# Mutating a nanobody against a DUF4258 domain-containing protein

Target, a DUF4258 domain-containing protein from Pseudomonadota: MAERNIPEALLLELLDIGDTRYKDSERLWIAMSVADRHDNLICAAVVLEDRLVVKTIMHHFCWEE

Starting nanobody, numbered sequentially along the chain: QVQLVESGGGLVQAGGSLRLSCAASGYTSSIIVMGWFRQAPGKEREGVAAMILRNGLPLYADSVKGRFTISRDKGKNTVYLQMDSLKPEDTATYYCAAGEILGYYDFENHWGQGTQVTVSS

This is the structural model for those sequences.
């Protein structure tokens, strides 16, 4: 699990325009295509645990269906 | 430096309502999420609700869904927690938290001092 490899500007763009899906009420996934990557999504998960958690996945993310 | 100011705690009877407020001062655009957490004596701190500030999407603990509502003031780093249908098991110290991006490599939580919510039966 990648912890902090996403540039701030890219994370902010992701939060603005990314496609969002709830995993459940405590976990939200946000993803978008990255222009300088061929066909992979970049994703962040926002998770409500015993603190606020943001986790990033930079490569080979696919939406589950 | 981000500082969080909480208000709205108190004593209420079961079935009652309270509204908590949290305002962040020293704000930068780096604050991307704000939320509420609680800790009762002898228990671990647990998440209650959070909101992504840029898109307004909320997160809720299962134990509070349908009873608590997180909201925000437009254009401000102020979030509210409307707590309805309160139960004795909601008794806890409630903490506001703000999540900040620190450059490309770090994410930090900032915490308020906490406000007591006591629900009597």
């Amino acid at each position: 699990m990648a912890e902090r490899n996403i540039p701030e500007a890219l994370l902010l763009e992701l939060l603005d325009i990314g496609d969002t899906r709830y995993k459940d009420s405590e976990r939200l996934w946000i993803a978008m295509s990255v222009a300088d990557r061929h066909d992979n999504l970049i994703c962040a998960a926002v998770v409500l645990e015993d603190r606020l958690v943001v986790k990033t996945i930079m490569h080979h993310f696919c939406w589950e269906e | 430096q981000v500082q969080l100011v909480e208000s709205g705690g108190g004593l209420v009877q079961a079935g009652g309502s309270l509204r908590l407020s949290c305002a962040a001062s020293g704000y930068t655009s780096s604050i991307i999420v704000m939320g509420w957490f609680r800790q009762a004596p002898g228990k671990e701190r647990e998440g209650v609700a959070a909101m992504i500030l840029r898109n307004g999407l909320p997160l809720y603990a299962d134990s509070v869904k349908g009873r608590f509502t997180i909201s925000r003031d437009k254009g401000k780093n102020t979030v509210y927690l409307q707590m309805d249908s309160l139960k004795p098991e909601d008794t806890a110290t409630y903490y506001c938290a703000a999540g900040e991006i620190l450059g490309y490599y770090d994410f930090e939580n900032h915490w308020g001092q906490g406000t007591q919510v006591t629900v009597s039966s």

All structures and mutation effects described here came from computational prediction, not from measurement.

## R54E and L59M

Together, R54E and L59M were predicted to be harmful relative to the parent sequence (the best design so far), which was kept. Both lay in the binder's CDR2. R54 had packed against L12 and L15 on the target's helix and formed a salt bridge with its D16, whereas glutamate lost L12 and brought like charges together. L59 had nestled among target Y22, E26, R27, L28, V46 and L48, but methionine kept only E26, L28 and V46. Either repulsion or poorer packing could have been responsible.

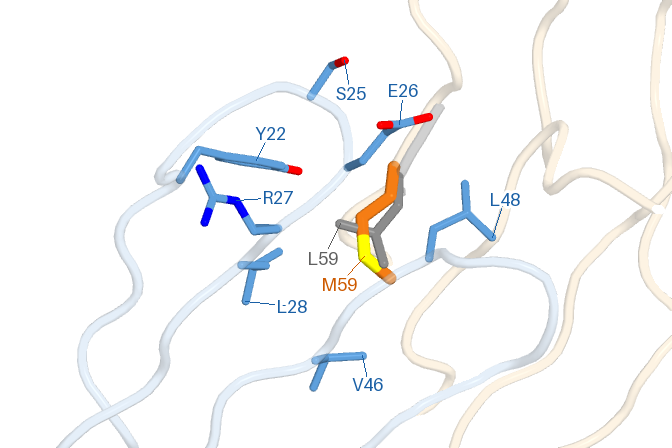
L59M beside target Y22, E26, R27, L28, V46 and L48, with the old side chain gray, the new one orange and target residues blue. The close-ups each come from a single predicted structure, whose polar contacts are dashed; a bond that most other predictions lack is treated as absent in the text.

## G35N and A97V

This pair was expected to hurt badly, and the mutant had no reliable modelled complex. Binder G35 in CDR1 had grazed target L52, while A97 in CDR3 had packed against it. Enlarging both may have left that leucine too little room.

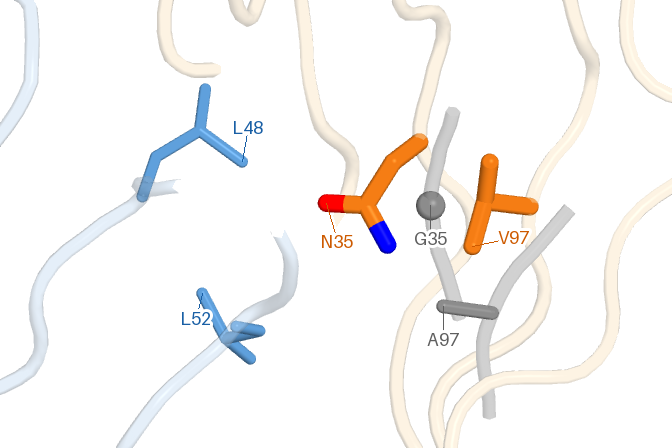
G35N and A97V near target L48 and L52.

## A50V and G103M

A50V with G103M was predicted to be very harmful. In the binder, A50 of CDR2 had lightly touched target L48 and L52, and G103 of CDR3 had brushed target E8. Crowding by the larger side chains was plausible, but the mutant could not be placed with confidence.

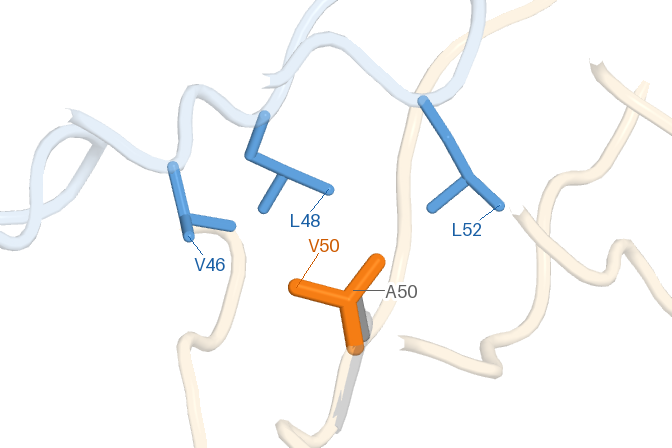
A50V near target V46, L48 and L52.

## S30L and L59Y

These mutations were also expected to hurt severely, leaving no dependable pose. Binder S30 in CDR1 had hydrogen-bonded to target E8, which a leucine side chain cannot do. Tyrosine may also have fitted poorly where binder L59 met target L28, V46 and L48.

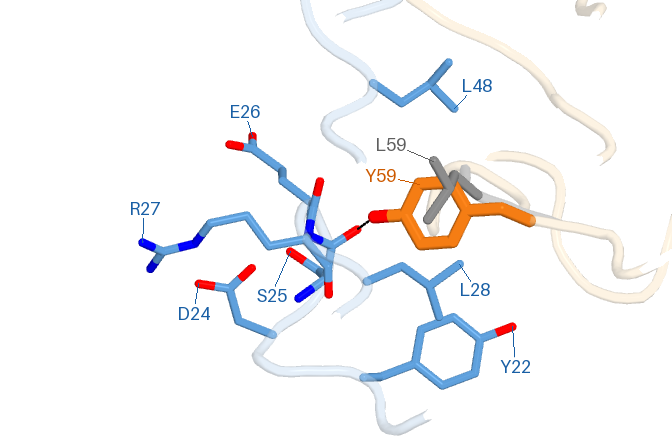
L59Y beside target Y22, L28, L48 and neighboring residues.

## I32T and D106I

The prediction for I32T with D106I was harmful, and the mutant's placement was uncertain. Binder I32 in CDR1 had packed against target L15, a hydrophobic contact that smaller, polar threonine would probably weaken. D106 in the binder's CDR3 had made no consistent contact, though an effect on loop shape remained possible.

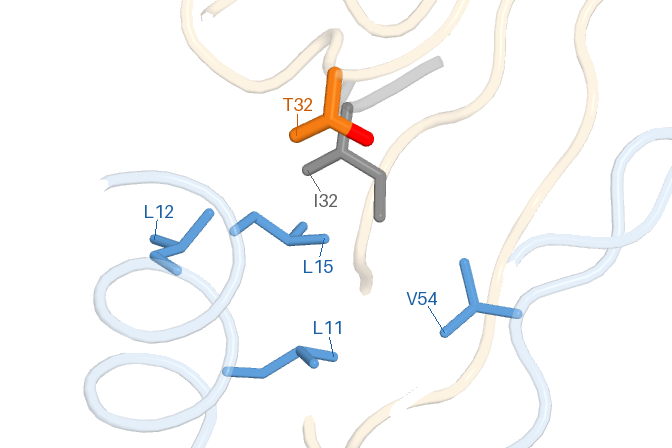
I32T near target L11, L12, L15 and V54.

## L59W and A97F

Combining L59W and A97F was predicted to be highly harmful. Large aromatic rings replaced binder side chains that already fitted against the target, L59 around L28 and A97 against L52. Either might have crowded the interface, but no trustworthy pose emerged to show this.

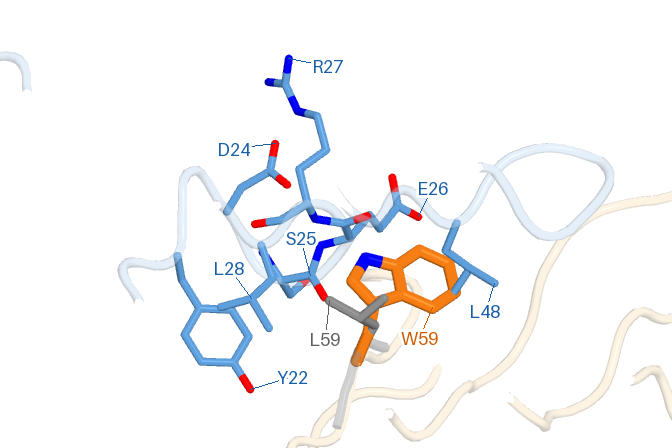
L59W, with the mutant laid onto the parent's pose, beside target Y22, L28 and L48.

## R54Y and G103K

R54Y with G103K was predicted to be harmless, though no improvement, so the parent sequence stayed. Binder Y54 packed against target L12, L15 and D16 without the salt bridge. K103 found no steady partner, although the glycine had been close to target E8, and binder Y104 lost its contact with target P7.

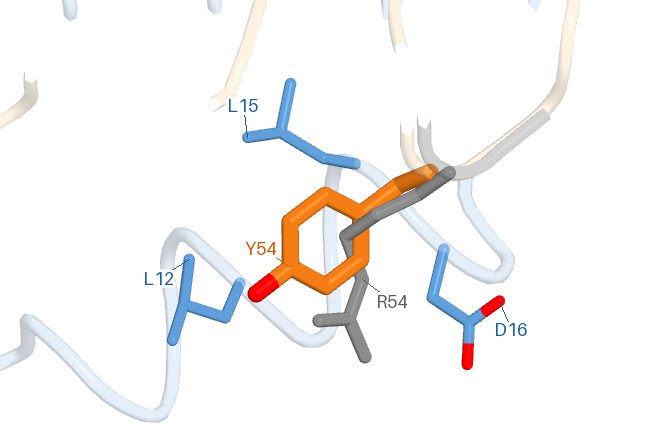
R54Y against target L12, L15 and D16.

## R54Y

On its own, R54Y was again predicted to be harmless and was not adopted. The ring covered target L12, L15 and D16, suggesting that packing on this helix could stand in for the salt bridge. Comparison with the previous mutant also showed that G103K had made little difference.

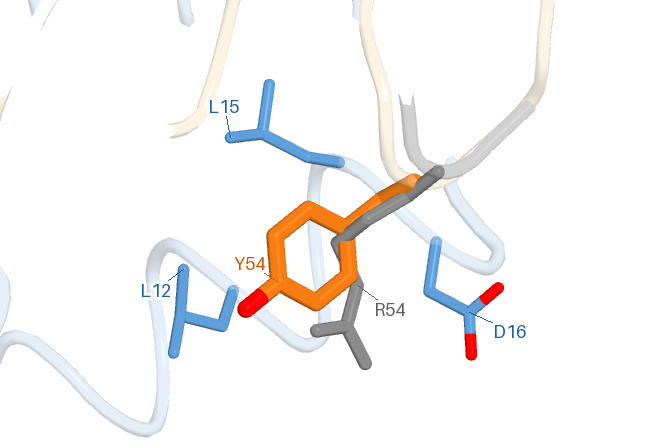
The single mutation R54Y beside target L12, L15 and D16.

## S29T and N109S

Though chemically modest, S29T and N109S were expected to hurt greatly. Binder S29 in CDR1 had only skimmed target L12, but N109 in CDR3 had packed on target L52 and hydrogen-bonded to its backbone. Serine may have been too short to do the same, although there was no credible pose to confirm it.

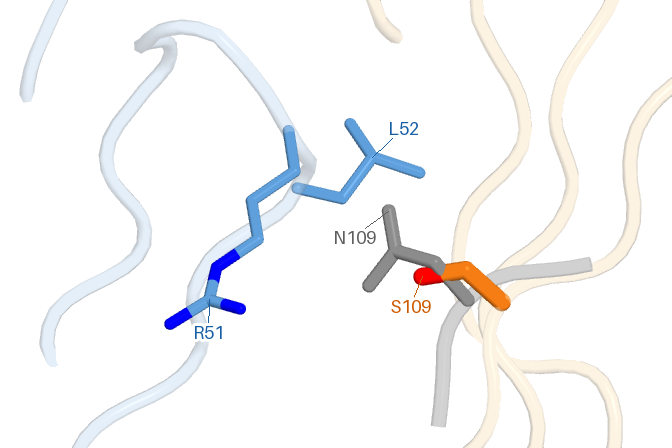
N109S near target R51 and L52.

## R54F and A97R

This mutant's changes were predicted to be very harmful, and its pose was unresolved. Phenylalanine removed the binder's salt bridge to target D16, but so had the tolerated tyrosine. Suspicion therefore fell more on A97R, which introduced a long, charged side chain where alanine had met the target's hydrophobic L52.

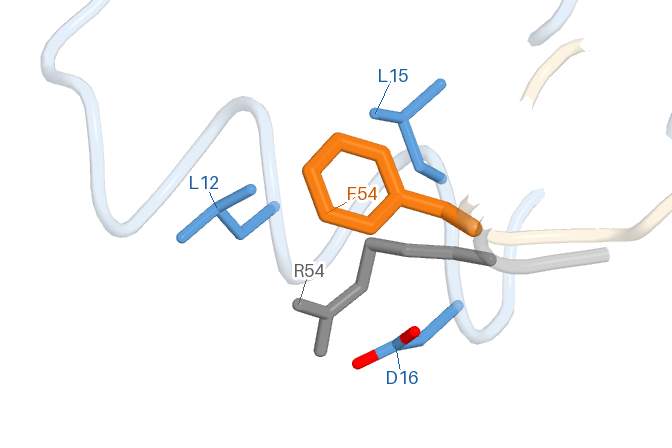
R54F, with the mutant laid onto the parent's pose, near target L12, L15 and D16.

## L59P and G99S

L59P and G99S together were expected to hurt considerably, with no convincing complex modelled. Proline could have cost the binder L59's broad packing and distorted the backbone between P58 and Y60, which hydrogen-bonded to target Y22 and S25, respectively. In CDR3, serine added a polar group where G99 had just reached target L52.

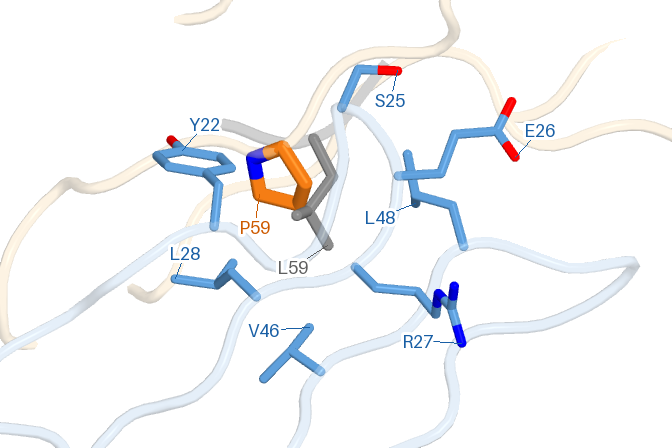
L59P beside target Y22, S25, L28, V46 and L48.

## Y104N and D106Y

These CDR3 mutations were predicted to be harmless but left the parent sequence ahead by no clear margin, and it was retained. Binder N104 kept the tyrosine's contact with target P7 and added a hydrogen bond to the backbone of target E8, without evident benefit. Y106, like the aspartate, did not consistently reach the target.

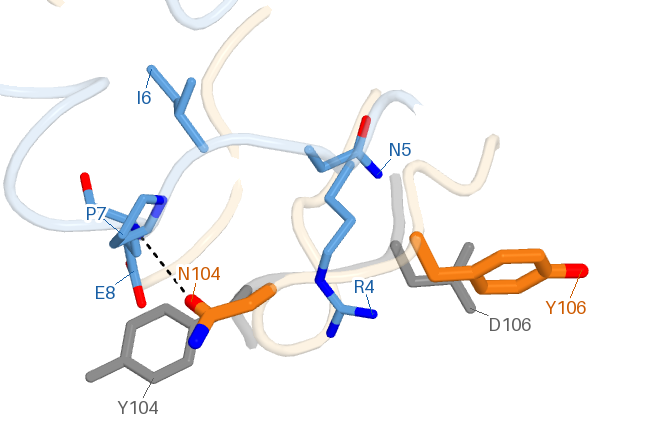
Y104N and D106Y near target R4, N5, I6, P7 and E8.

## P58I and Y105D

P58I with Y105D was likewise predicted to be harmless and was not carried forward. Binder position 58 in CDR2 bonded to target Y22 through its backbone, so isoleucine could preserve the interaction. In CDR3, Y105 had lacked a stable contact, and aspartate only grazed target T56.

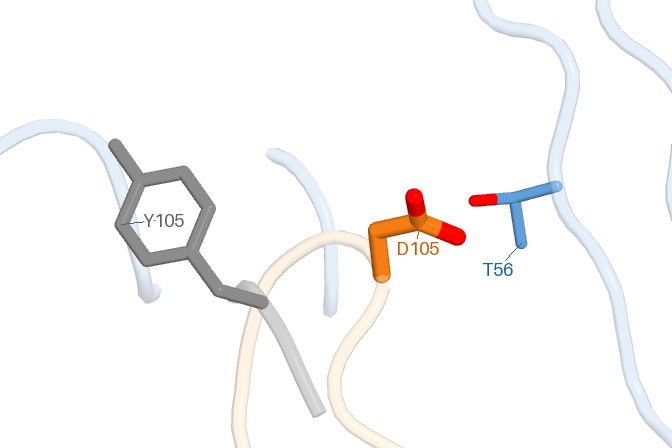
Y105D near target T56, with the old binder laid onto the new pose.

## Y104F and Y105H

Y104F with Y105H was predicted to be helpful, and this mutant became the parent sequence. Binder F104 still packed on target P7 without the hydroxyl. H105 packed against T56 on a target strand and hydrogen-bonded to it, which the tyrosine had not done. Histidine's compact, polar ring seemed well suited to threonine, although neither mutation was tested alone.

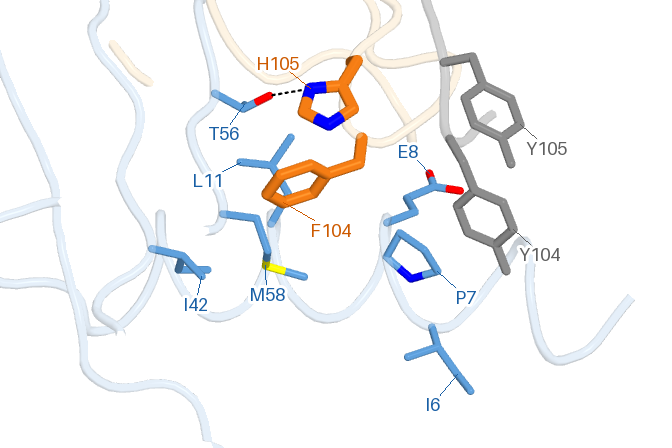
Y104F and Y105H among target P7, L11, I42 and T56.

## P58R and F107Y

Against the new parent sequence, P58R and F107Y were expected to hurt. Binder R58 preserved the backbone bond to target Y22. In CDR3, F107 had packed along target L52, V53 and V54, whereas tyrosine kept only V54, and binder I32 also lost target L15. The added hydroxyl may have suited this hydrophobic surface poorly, though arginine could have contributed.

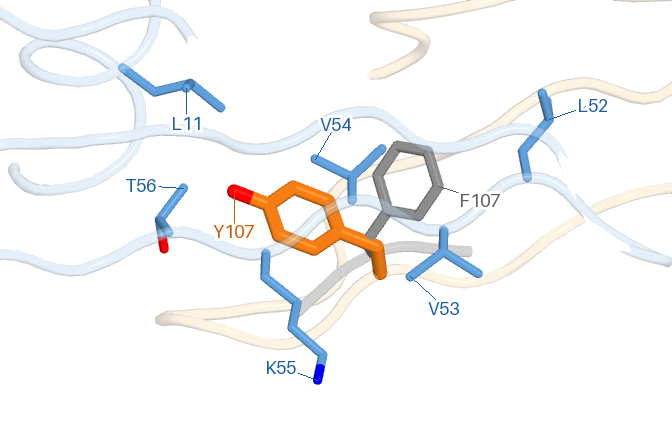
F107Y beside target L11, L52, V53, V54 and T56.

## G99A

The single mutation G99A was predicted to be helpful and joined the parent sequence. Its methyl group turned a glancing contact with target L52 into proper packing, probably filling a small gap. Binder V33 gained target V46, binder I101 gained target L12, and binder F107 moved from target L52 and V53 to L11. The improvement came despite binder R54 losing its salt bridge, further evidence that the bridge was dispensable.

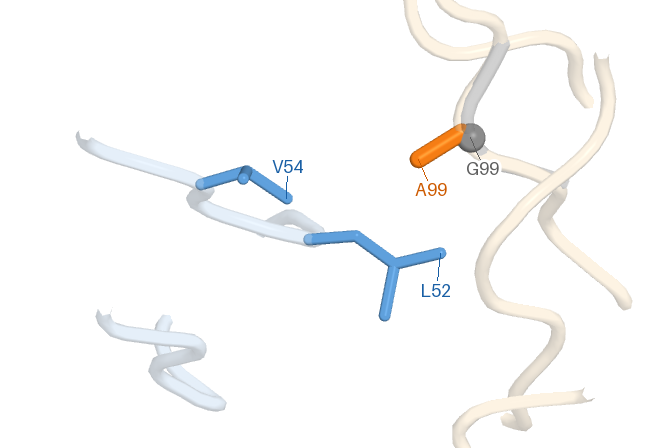
G99A next to target L52 and V54.

## L57A and I101M

This pair was expected to help, and both mutations were carried forward. In the binder's CDR2, L57 had packed on target T20 and L28. Alanine only brushed these and Y22, but nearby binder N55 gained a hydrogen bond to target T20, perhaps because it had more room. In CDR3, flexible M101 touched the same target residues as isoleucine had: E8, L11 and L12. The contacts did not reveal which mutation mattered more.

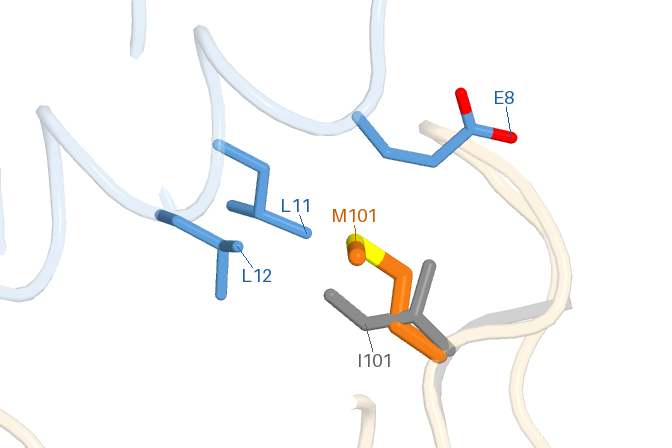
I101M against target E8, L11 and L12.

## F104M and N109E

F104M with N109E was predicted to be harmful, so the parent sequence stood. By this stage, binder F104 packed on target L11, I42 and T56. Methionine kept its backbone bond to T56 but packed on target P7 and M58 instead, and binder H105 lost its bond to the T56 backbone. Binder E109 formed a salt bridge with target R51 but gave up the asparagine's packing and backbone bond at target L52. The new charge pair apparently could not offset these losses.

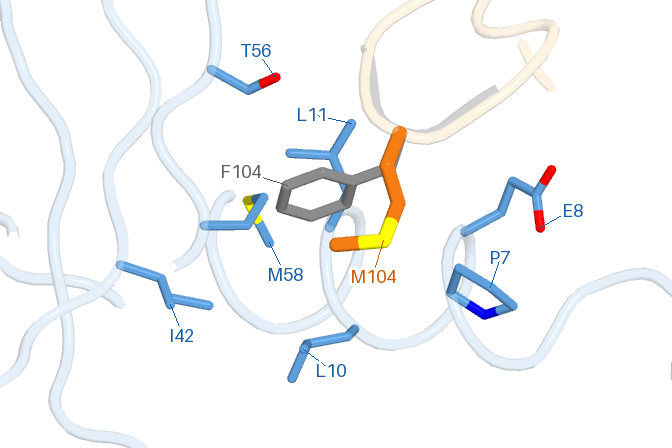
F104M among target P7, L11, I42, T56 and M58.

## L59I and A99Y

A large harmful effect was predicted for L59I with A99Y. Binder I59 kept most of the leucine's contacts but lost target Y22. Y99 extended beyond target L52 to V53 and V54, while the binder lost I32's packing on target V54, N55's bond to target T20 and Y60's backbone pairing with target S25. The ring may have pushed the partners out of register in a space that suited alanine, although L59I could have shared the blame.

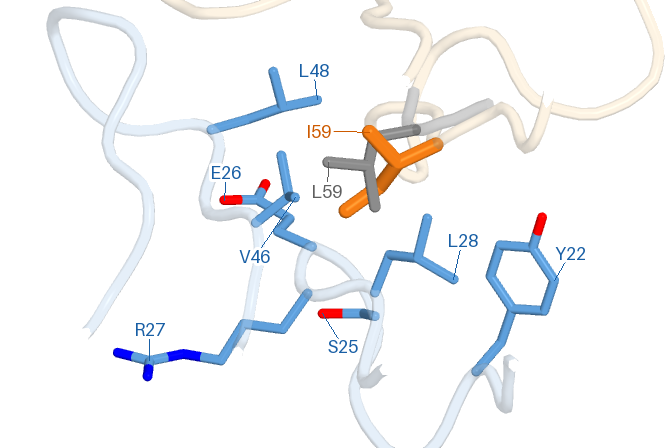
L59I beside target Y22, S25, L28, V46 and L48.

## The best design and what the target wants

The best design carried L57A, G99A, I101M, Y104F and Y105H. It was predicted to be a large improvement on the start, with a confidently modelled interface.

Final sequence: QVQLVESGGGLVQAGGSLRLSCAASGYTSSIIVMGWFRQAPGKEREGVAAMILRNGAPLYADSVKGRFTISRDKGKNTVYLQMDSLKPEDTATYYCAAAEMLGFHDFENHWGQGTQVTVSS

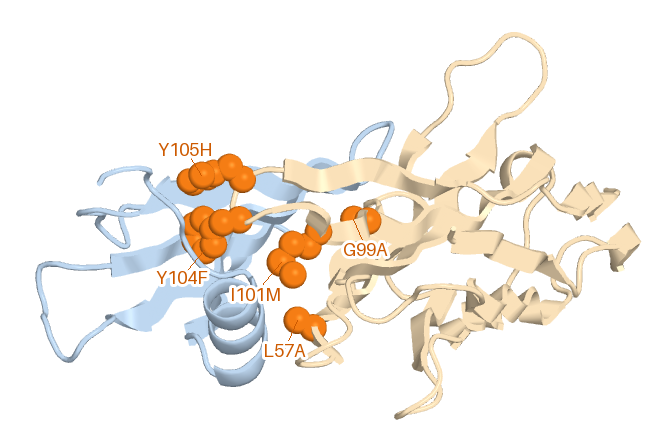
The final complex, with the target pale blue, the binder pale orange and side chains that differ from the start as orange spheres.

The predictions favored closely fitted hydrophobic packing on the target's strands. Target L52 was surrounded by binder V33, F37, A97, A99 and N109. Alanine improved on glycine at binder position 99, while every mutant with something larger than alanine at 97 or 99 fared much worse. Binder I52 and L59 covered target L28 and V46, and no mutant replacing L59 matched its parent. Those setbacks all involved paired mutations, so individual blame remained uncertain.

Along the target's helix, the models favored side chains with substantial nonpolar surface: binder I32 against L15, M101 against L11 and L12, and arginine or tyrosine at 54. Phenylalanines at binder 104 and 107 linked target L11 to the neighboring strands.

The favored polar contacts came from binder H105 at target T56, N55 at target T20 and N109 at the target L52 backbone, along with backbone bonds from binder G47, P58 and Y60. Salt bridges appeared less valuable than fit. Overall, the predictions argued against crowding target L52, placing an acid beside target D16, or trading established packing and backbone bonds for a new charge pair.